# Reading a nanobody interface with elongation factor Tu, one mutation at a time

The starting design was a nanobody (VHH) modelled against elongation factor Tu from Eubacteriales, where it lay across several β-strands and an adjoining loop. The target sequence may represent a single domain of the protein.

Target: MSCLNKSDSQSQDKSSIYTVYIRDIFVIRNVGCIAAGVVEGADIRVGDDVDIIDAKGNRLQSKVMKIENPVEGSINIAPAGYAVGILLANINVGQLHSGDIITNEKK

Starting design: EVQLVESGGGVVQPGRSLRLSCAASGFTLSDYIMHWVRQAPGKGLEWIGNIFKSGSTLYNPSLKSLVTISRDDSTNTLYLQMNSLRAEDTAIYYCARSSRGTLSLHIGDFESWGKGTLVTVSS

Backbone model:
């Protein structure tokens, strides 16, 4: 079961890869760190494990805790083309910068 | 008292540009995420984009190449620049202020709205 689903970088389907270029980052008191941008590629989902890649190529690991879209509000799935705010787990505001990339693409 | 007053609407020809203004009073624009929204005749509200406290912007991707949102903190005025106007851009245009208590992006959670300014794109 889990051994059949053990991922590696060679097996990831390109059609399932998304990118969100971070346009801005802000903190909401008692909620956490929000990264805002537009979803490109595939759908991003609440619960996804993601990497954040900085300008130097360093990777931080996080999880998508919440997605908000201006029109639909809180949603569990954001298709490509959506503008979103993404609440990221275990991230402090100083760890993220505009232009960083959120992705599910494995290294 | 919080007030938002849009201006700059009117009749324009297709292909022209127009800049809308939103004069804010009772609060400082740069303390809030500010939005532009429009409503075409017989349609629902369409989010155009926002400007964050930092001055960074995020746009509805379908409009990204046609609009620019900016803010002049010295006059406490929000702007919407619209280029290459089309008949489908005919709408009432509103500026709106986000609430502080949510992710602050959802149109249903905007706490203050202007009266709107009508833009008619007609040849």
């Amino acid at each position: 079961m889990s051994c059949l689903n053990k991922s590696d970088s060679q097996s990831q389907d390109k059609s399932s890869i998304y990118t969100v270029y971070i346009r801005d980052i802000f903190v909401i008191r008692n909620v956490g760190c929000i990264a805002a941008g537009v979803v490109e590629g595939a759908d991003i989902r609440v619960g996804d494990d993601v990497d954040i890649i900085d300008a130097k190529g360093n990777r931080l690991q996080s999880k998508v805790m919440k997605i908000e879209n201006p029109v639909e509000g809180s949603i569990n799935i954001a298709p490509a083309g959506y503008a979103v705010g993404i609440l990221l787990a275990n991230i402090n505001v100083g760890q993220l910068h505009s232009g960083d990339i959120i992705t599910n693409e494995k290294k | 008292e919080v007030q938002l007053v849009e201006s700059g609407g009117g009749v324009v020809q297709p292909g022209r540009s127009l800049r809308l203004s939103c004069a804010a009073s009772g609060f400082t624009l740069s303390d809030y995420i500010m939005h532009w929204v429009r409503q075409a005749p017989g349609k629902g509200l369409e989010w155009i984009g926002n400007i964050f406290k930092s001055g960074s912007t995020l746009y509805n991707p379908s409009l990204k190449s046609l609009v620019t949102i900016s803010r002049d903190d010295s006059t406490n005025t929000l702007y919407l620049q619209m280029n290459s106007l089309r008949a489908e851009d005919t709408a009432i245009y509103y500026c709106a202020r986000s609430s502080r208590g949510t992710l602050s992006l959802h149109i249903g959670d905007f706490e203050s709205w202007g009266k709107g300014t009508l833009v008619t794109v007609s040849s």

Residues are numbered sequentially along each chain, without an antibody numbering scheme. Nothing here was measured: the structures and all effects on binding are computed predictions, best read as plausible guesses.

The binder's CDR2 covered the strands, with F52 against target D24, F26 and A36, and L58 against target R23, G37 and A83. Binder S54 hydrogen-bonded to target D24, which binder S56 also touched, and I33 of CDR1 rested on target F26. From the framework, W47 met target P70 and A83, and P61 met target V38.

In CDR3, L103 lay against target I34, K66 and E68, while H106 and I107 formed hydrogen bonds with the target's loop backbone at V71 and P70, respectively. Each mutation was made in the working design, meaning the best one so far, and judged against it.

## 1. T to V at position 57

The predicted interaction with the target was essentially unaffected by T to V at position 57. This CDR2 threonine had hydrogen-bonded through its backbone to target R23, whereas the similarly shaped valine only grazed it. That bond apparently contributed little, and the working design stayed as it was.

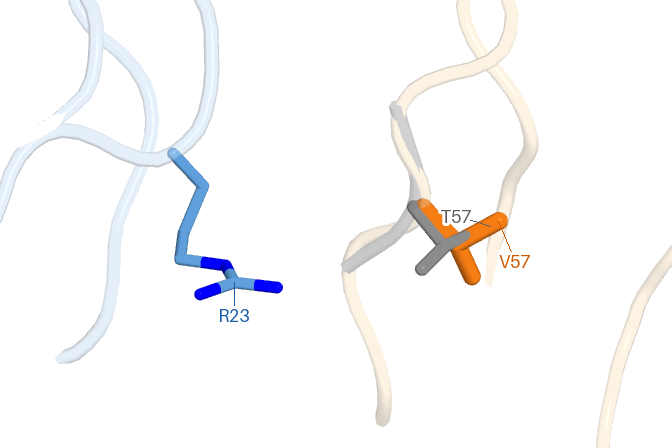
T to V at position 57, with the old side chain in gray, the new one in orange and target R23 in blue. In every panel, a dashed line is a polar contact in that particular model; the discussion ignores those that don't recur across predictions.

## 2. S to G at position 104

Predicted binding after S to G at position 104 was better than that of the working design. A backbone hydrogen bond to target E68 faded to a slight touch, and binder L103 lost contact with target K66. These losses do not explain the gain, though glycine may have let CDR3 bend more comfortably. The mutation was carried forward.

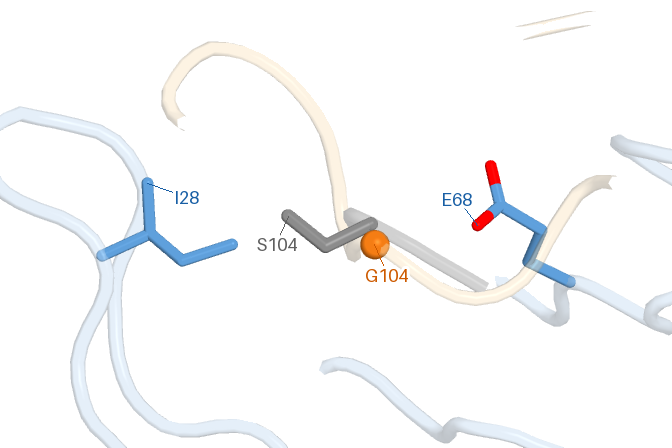
S to G at position 104, shown with target I28 and E68.

## 3. T to Y at position 102

When introduced into this binder, T to Y at position 102 impaired modelled binding. The CDR3 threonine had only brushed target I28, while tyrosine lay against target K66 and hydrogen-bonded to it. Restraining a flexible, well-hydrated lysine may have cost more than the new bond returned. Threonine was kept.

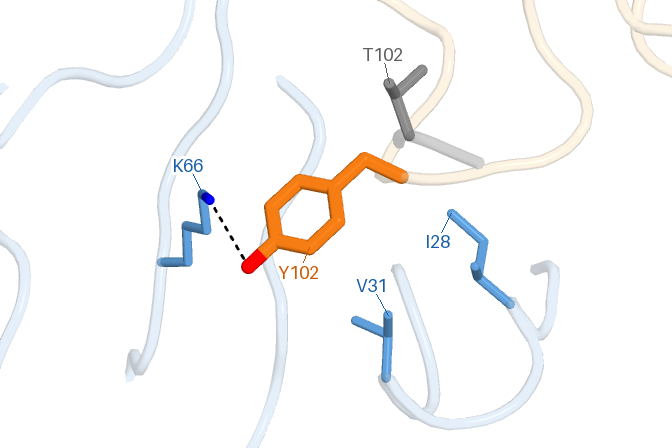
T to Y at position 102, shown with target I28, V31 and K66.

## 4. L to Y at position 58

Per the model, Y in place of L at position 58 probably lowered affinity a great deal. Leucine had rested on target G37 and A83, and the tyrosine variant could not be placed reliably on the target. Such small target residues let a partner come close to the strands, perhaps too close to accommodate a rigid ring. Leucine stayed.

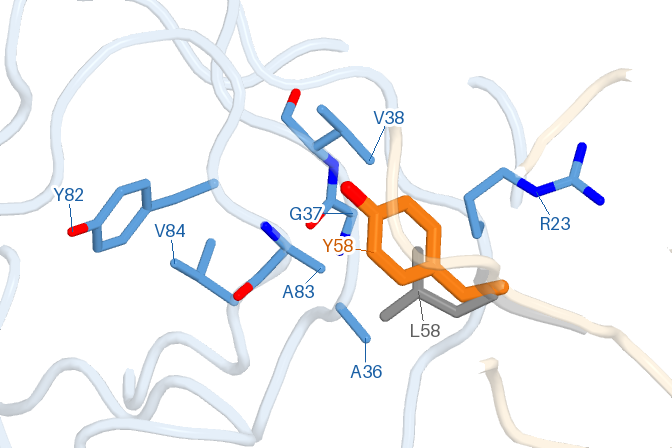
L to Y at position 58, with the variant laid onto the earlier design's pose beside target R23, A36, G37, V38, Y82, A83 and V84.

## 5. L to F at position 103

The computed interaction benefited greatly from L to F at position 103. Leucine had been touching target I28, I34 and E68. Phenylalanine kept those partners and also reached target K66 and G85.

A broad ring plausibly covered more of this surface, where isoleucines, a glycine and the carbon stems of charged residues offer nonpolar contact. The gain came even though binder L105 lost its backbone hydrogen bond to target E68 and binder H106 stopped resting on that residue. This variant became the working design.

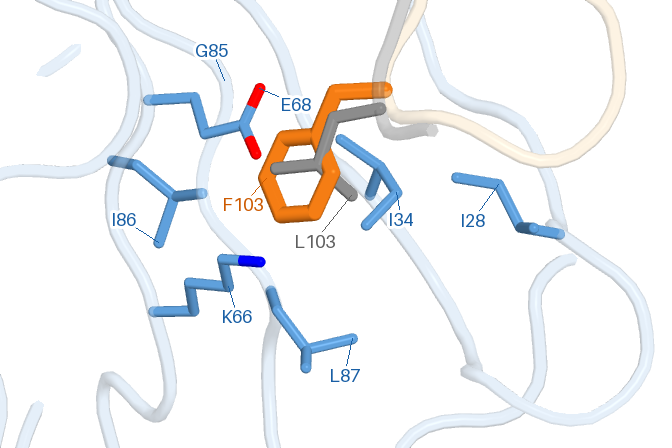
L to F at position 103, shown with target I28, I34, K66, E68, G85, I86 and L87.

## 6. L to F at position 58

Binding after L to F at position 58 was predicted to be far worse than that of the working design. The ring kept leucine's contacts with target G37 and A83 and added target R23 and A36. However, the pose shifted, separating binder W47, S56 and P61 from target A83, D24 and V38, respectively. Making room for the ring seemed to unseat its neighbors, and the mutation was dropped.

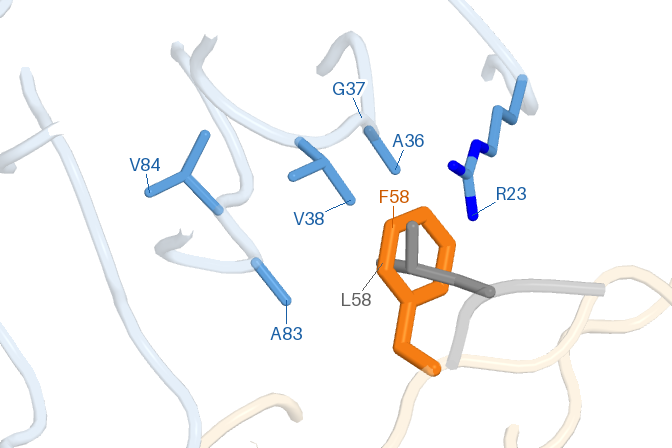
L to F at position 58, shown with target R23, A36, G37, V38, A83 and V84.

## 7. G to Y at position 101

Introducing G to Y at position 101 severely impaired predicted binding. Both residues merely skimmed target I28, and binder H106 regained contact with target E68, so the contacts offered no explanation. CDR3 may have needed a backbone shape that glycine adopts most easily. Glycine was retained.

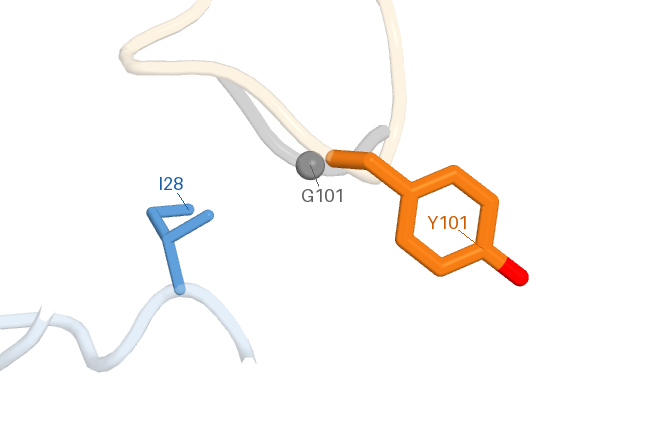
G to Y at position 101, shown with target I28.

## 8. Y to D at position 59

According to the model, Y to D at position 59 probably left affinity about the same. This CDR2 tyrosine had made glancing contact with target V38 and A83, and aspartate found no lasting partner. The position appeared peripheral to the interface, and the working design was unchanged.

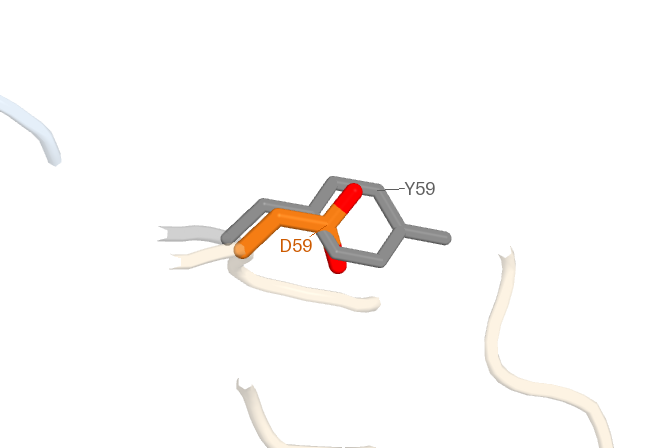
Y to D at position 59, with no target residue close enough to be drawn.

## 9. G to V at position 101

The modelled interaction suffered badly with G to V at position 101. Glycine's faint contact with target I28 disappeared, and binder D109 no longer sat near target E68. Since both a branched and an aromatic side chain fared poorly, the loop probably depended on glycine's flexibility or small size. The mutation was discarded.

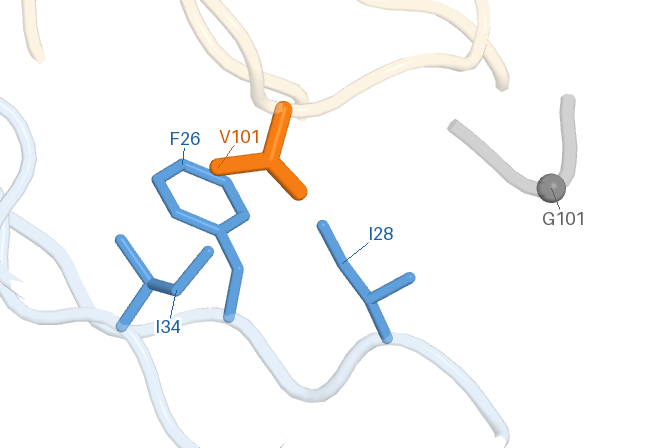
G to V at position 101, with the old binder laid onto the new pose beside target F26, I28 and I34.

## 10. L to Y at position 105

Expected binding after L to Y at position 105 fell far below that of the working design. Leucine had lightly touched target E68, P70, V84 and G85. Tyrosine pressed against target E68, P70 and V84 and made a backbone hydrogen bond to E68. Binder L58 also gained contact with target A36, as did binder H106 with target E68 and V71.

These additions do not account for the decline, which may reflect loop strain or the cost of burying a hydroxyl. Leucine remained.

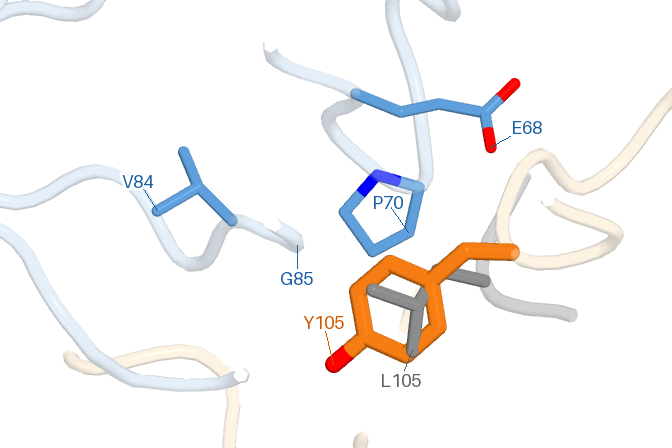
L to Y at position 105, shown with target E68, P70, V84 and G85.

## 11. F to V at position 103

In this binder, F to V at position 103 sharply weakened computed binding. Valine held on to target I34 and E68 and picked up target F26, but gave up target I28, K66 and G85. With both leucine and valine ranking well below phenylalanine, the patch appeared to reward a side chain wide enough to span it. Phenylalanine was kept.

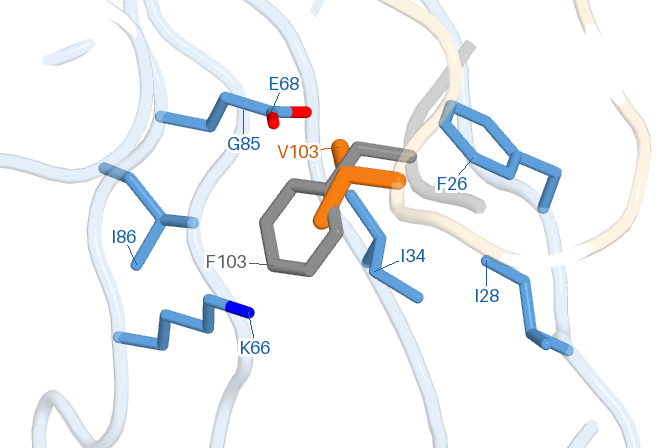
F to V at position 103, shown with target F26, I28, I34, K66, E68, G85 and I86.

## 12. L to K at position 58

The model indicated that L to K at position 58 probably reduced affinity greatly. Leucine had covered target G37 and A83, but the lysine variant had no dependable placement from which to read contacts. A positive charge would plausibly be unwelcome on a nonpolar patch near target R23. The mutation was set aside.

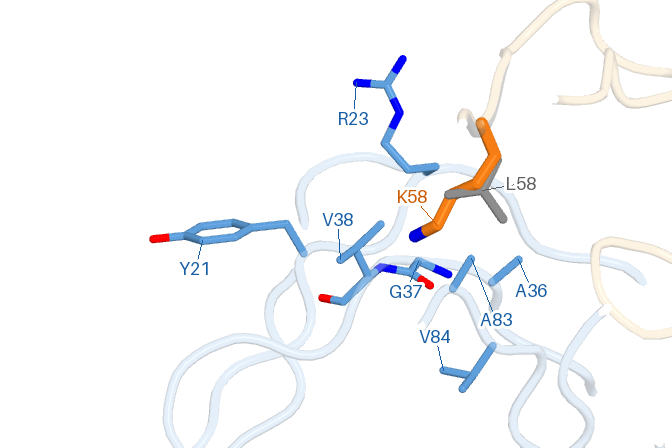
L to K at position 58, with the variant laid onto the earlier design's pose beside target Y21, R23, A36, G37, V38, A83 and V84.

## 13. S to G at position 98

The predicted interaction benefited from S to G at position 98 of the binder. Neither residue touched the target consistently, so direct contacts did not explain the result. Glycine at the base of CDR3 may have helped the loop settle into its bound shape. The mutation joined the working design.

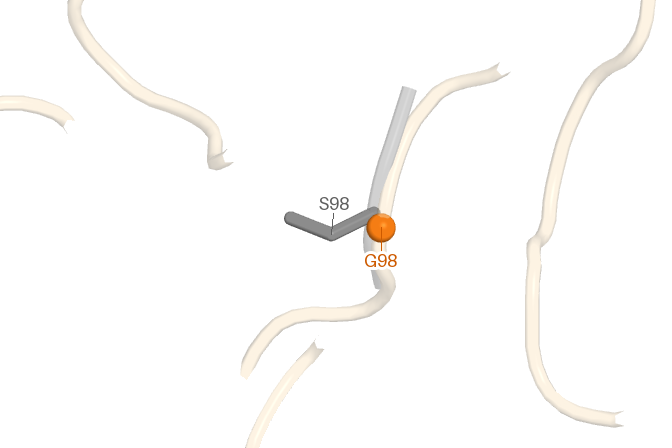
S to G at binder position 98, with no target residue near enough to be drawn.

## 14. L to Y at position 105

With binder G98 now present, modelled binding after L to Y at position 105 was far worse than that of the working design. Tyrosine firmed up leucine's light contacts with target P70, V84 and G85 and added a backbone hydrogen bond to target E68.

Binder L58 and H106 gained contacts too, but binder S56 lost the hydrogen bonds it had by then formed to target D24 and the backbone of target R23. As in design 10, a larger residue brought more contact but apparently a poorer overall fit. Leucine again stayed.

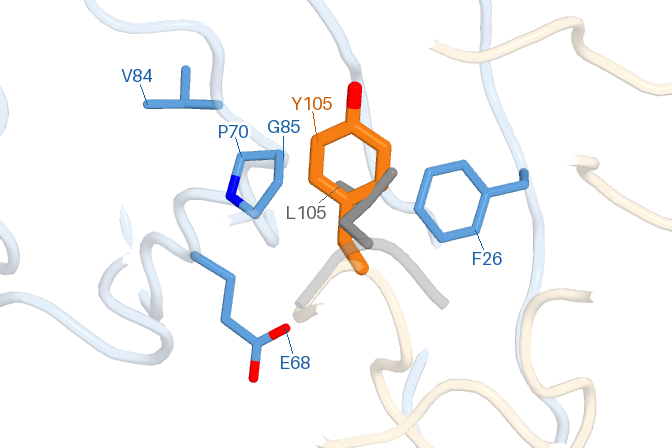
L to Y at position 105, shown with target F26, E68, P70, V84 and G85.

## 15. D to S at position 109

When placed in the working design, D to S at position 109 impaired predicted binding. Aspartate had sat near the like charge of target E68, and serine made no persistent contact. Removing a repulsion would ordinarily help, so the contacts left this result unexplained. Aspartate may have supported the shape of CDR3, and it was retained.

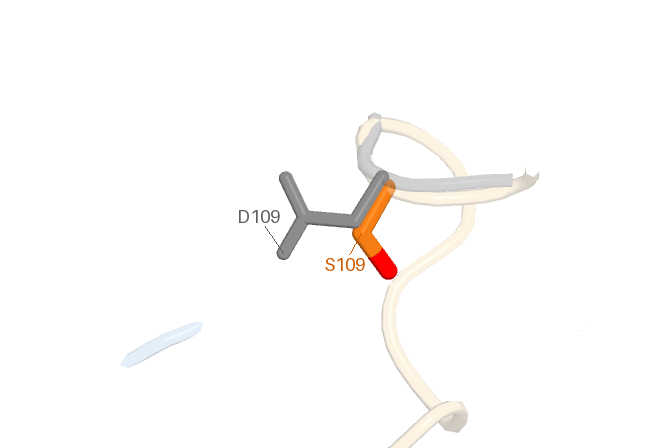
D to S at position 109, with no target residue close enough to be shown.

## 16. L to F at position 58

Per the model, L to F at position 58 probably cut affinity steeply in the updated working design as well. The ring spread beyond target G37 and A83 to R23, A36 and V38. Binder W47 traded target A83 for V71, and binder H106 gained hydrogen bonds to the target backbone at P70 and G73, but binder S56 lost its hold on target D24. As in design 6, the ring seemed to disturb the surrounding interface, and it was not kept.

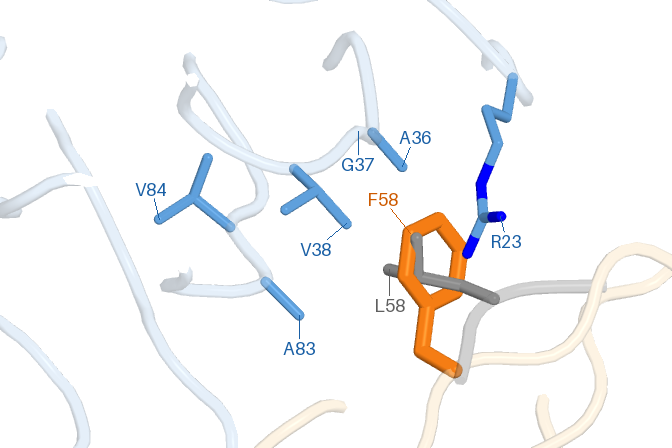
L to F at position 58, shown with target R23, A36, G37, V38, A83 and V84.

## 17. S to E at position 56

The computed interaction suffered with S to E at position 56. Serine had nestled against target D24, hydrogen-bonding to it and to the backbone of target R23. Glutamate instead lay along that arginine and formed a salt bridge with it, while binder P61 lost target V38. The salt bridge apparently could not repay the loss of a small hydrogen-bond donor beside an acidic residue. Serine was kept.

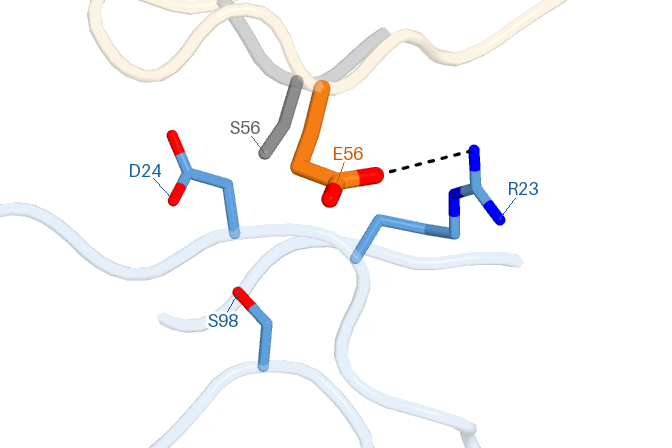
S to E at position 56, shown with target R23, D24 and S98.

## 18. L to T at position 58

Predicted binding after L to T at position 58 was much poorer than that of the working design. Threonine touched target R23, V38 and A83 but no longer covered target G37. Binder F52 lost target F26, binder S54 switched its hydrogen bond from target D24 to the backbone of target R23, and binder S56 lost its own bond to that backbone.

New contacts from binder W47 to target V71 and from binder K53 to target D24 evidently did not compensate. A shorter, polar residue seemed to seat CDR2 poorly, and leucine stayed.

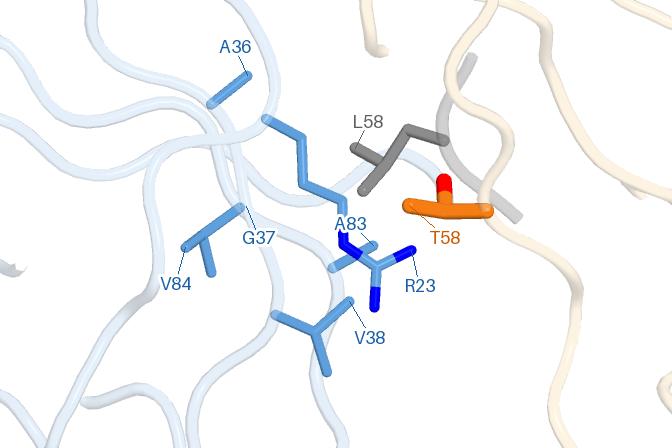
L to T at position 58, shown with target R23, A36, G37, V38, A83 and V84.

## The final design and what the target favored

The best design carried S to G at position 98, L to F at position 103 and S to G at position 104. It was predicted to bind far better than the starting design, and its interface was modelled with confidence.

Final design: EVQLVESGGGVVQPGRSLRLSCAASGFTLSDYIMHWVRQAPGKGLEWIGNIFKSGSTLYNPSLKSLVTISRDDSTNTLYLQMNSLRAEDTAIYYCARGSRGTFGLHIGDFESWGKGTLVTVSS

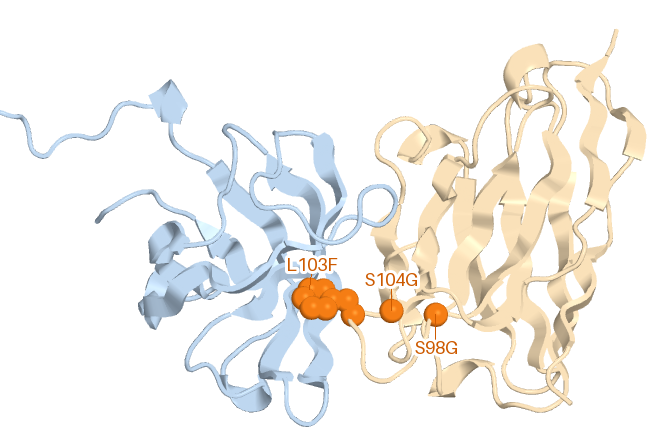
The whole final complex, with the target in pale blue, the binder in pale orange and the side chains that differ from the start as orange spheres.

The predictions favored two differently shaped nonpolar anchors on the binder. Position 103 did best with a broad phenylalanine ring spanning target I28, I34, K66, E68 and G85. Position 58 did best with leucine over target G37 and A83, where aromatic, positively charged and short polar replacements all fared far worse.

Around these anchors, the favored binder kept serines at 54 and 56 bonded to target D24, I33 and F52 on target F26, and H106 and I107 bonded to the target's loop backbone, with framework support from W47 and P61. Of these supporting positions, only 56 was varied. In CDR3, the predictions preferred glycine at 98, 104 and especially 101, probably for the sake of loop shape.

They argued against tyrosine at binder positions 102 and 105, glutamate at 56 and serine at 109. An added contact or a relieved repulsion was not enough by itself: the predictions favored side chains that suited their own patch while leaving the rest of the binder well seated.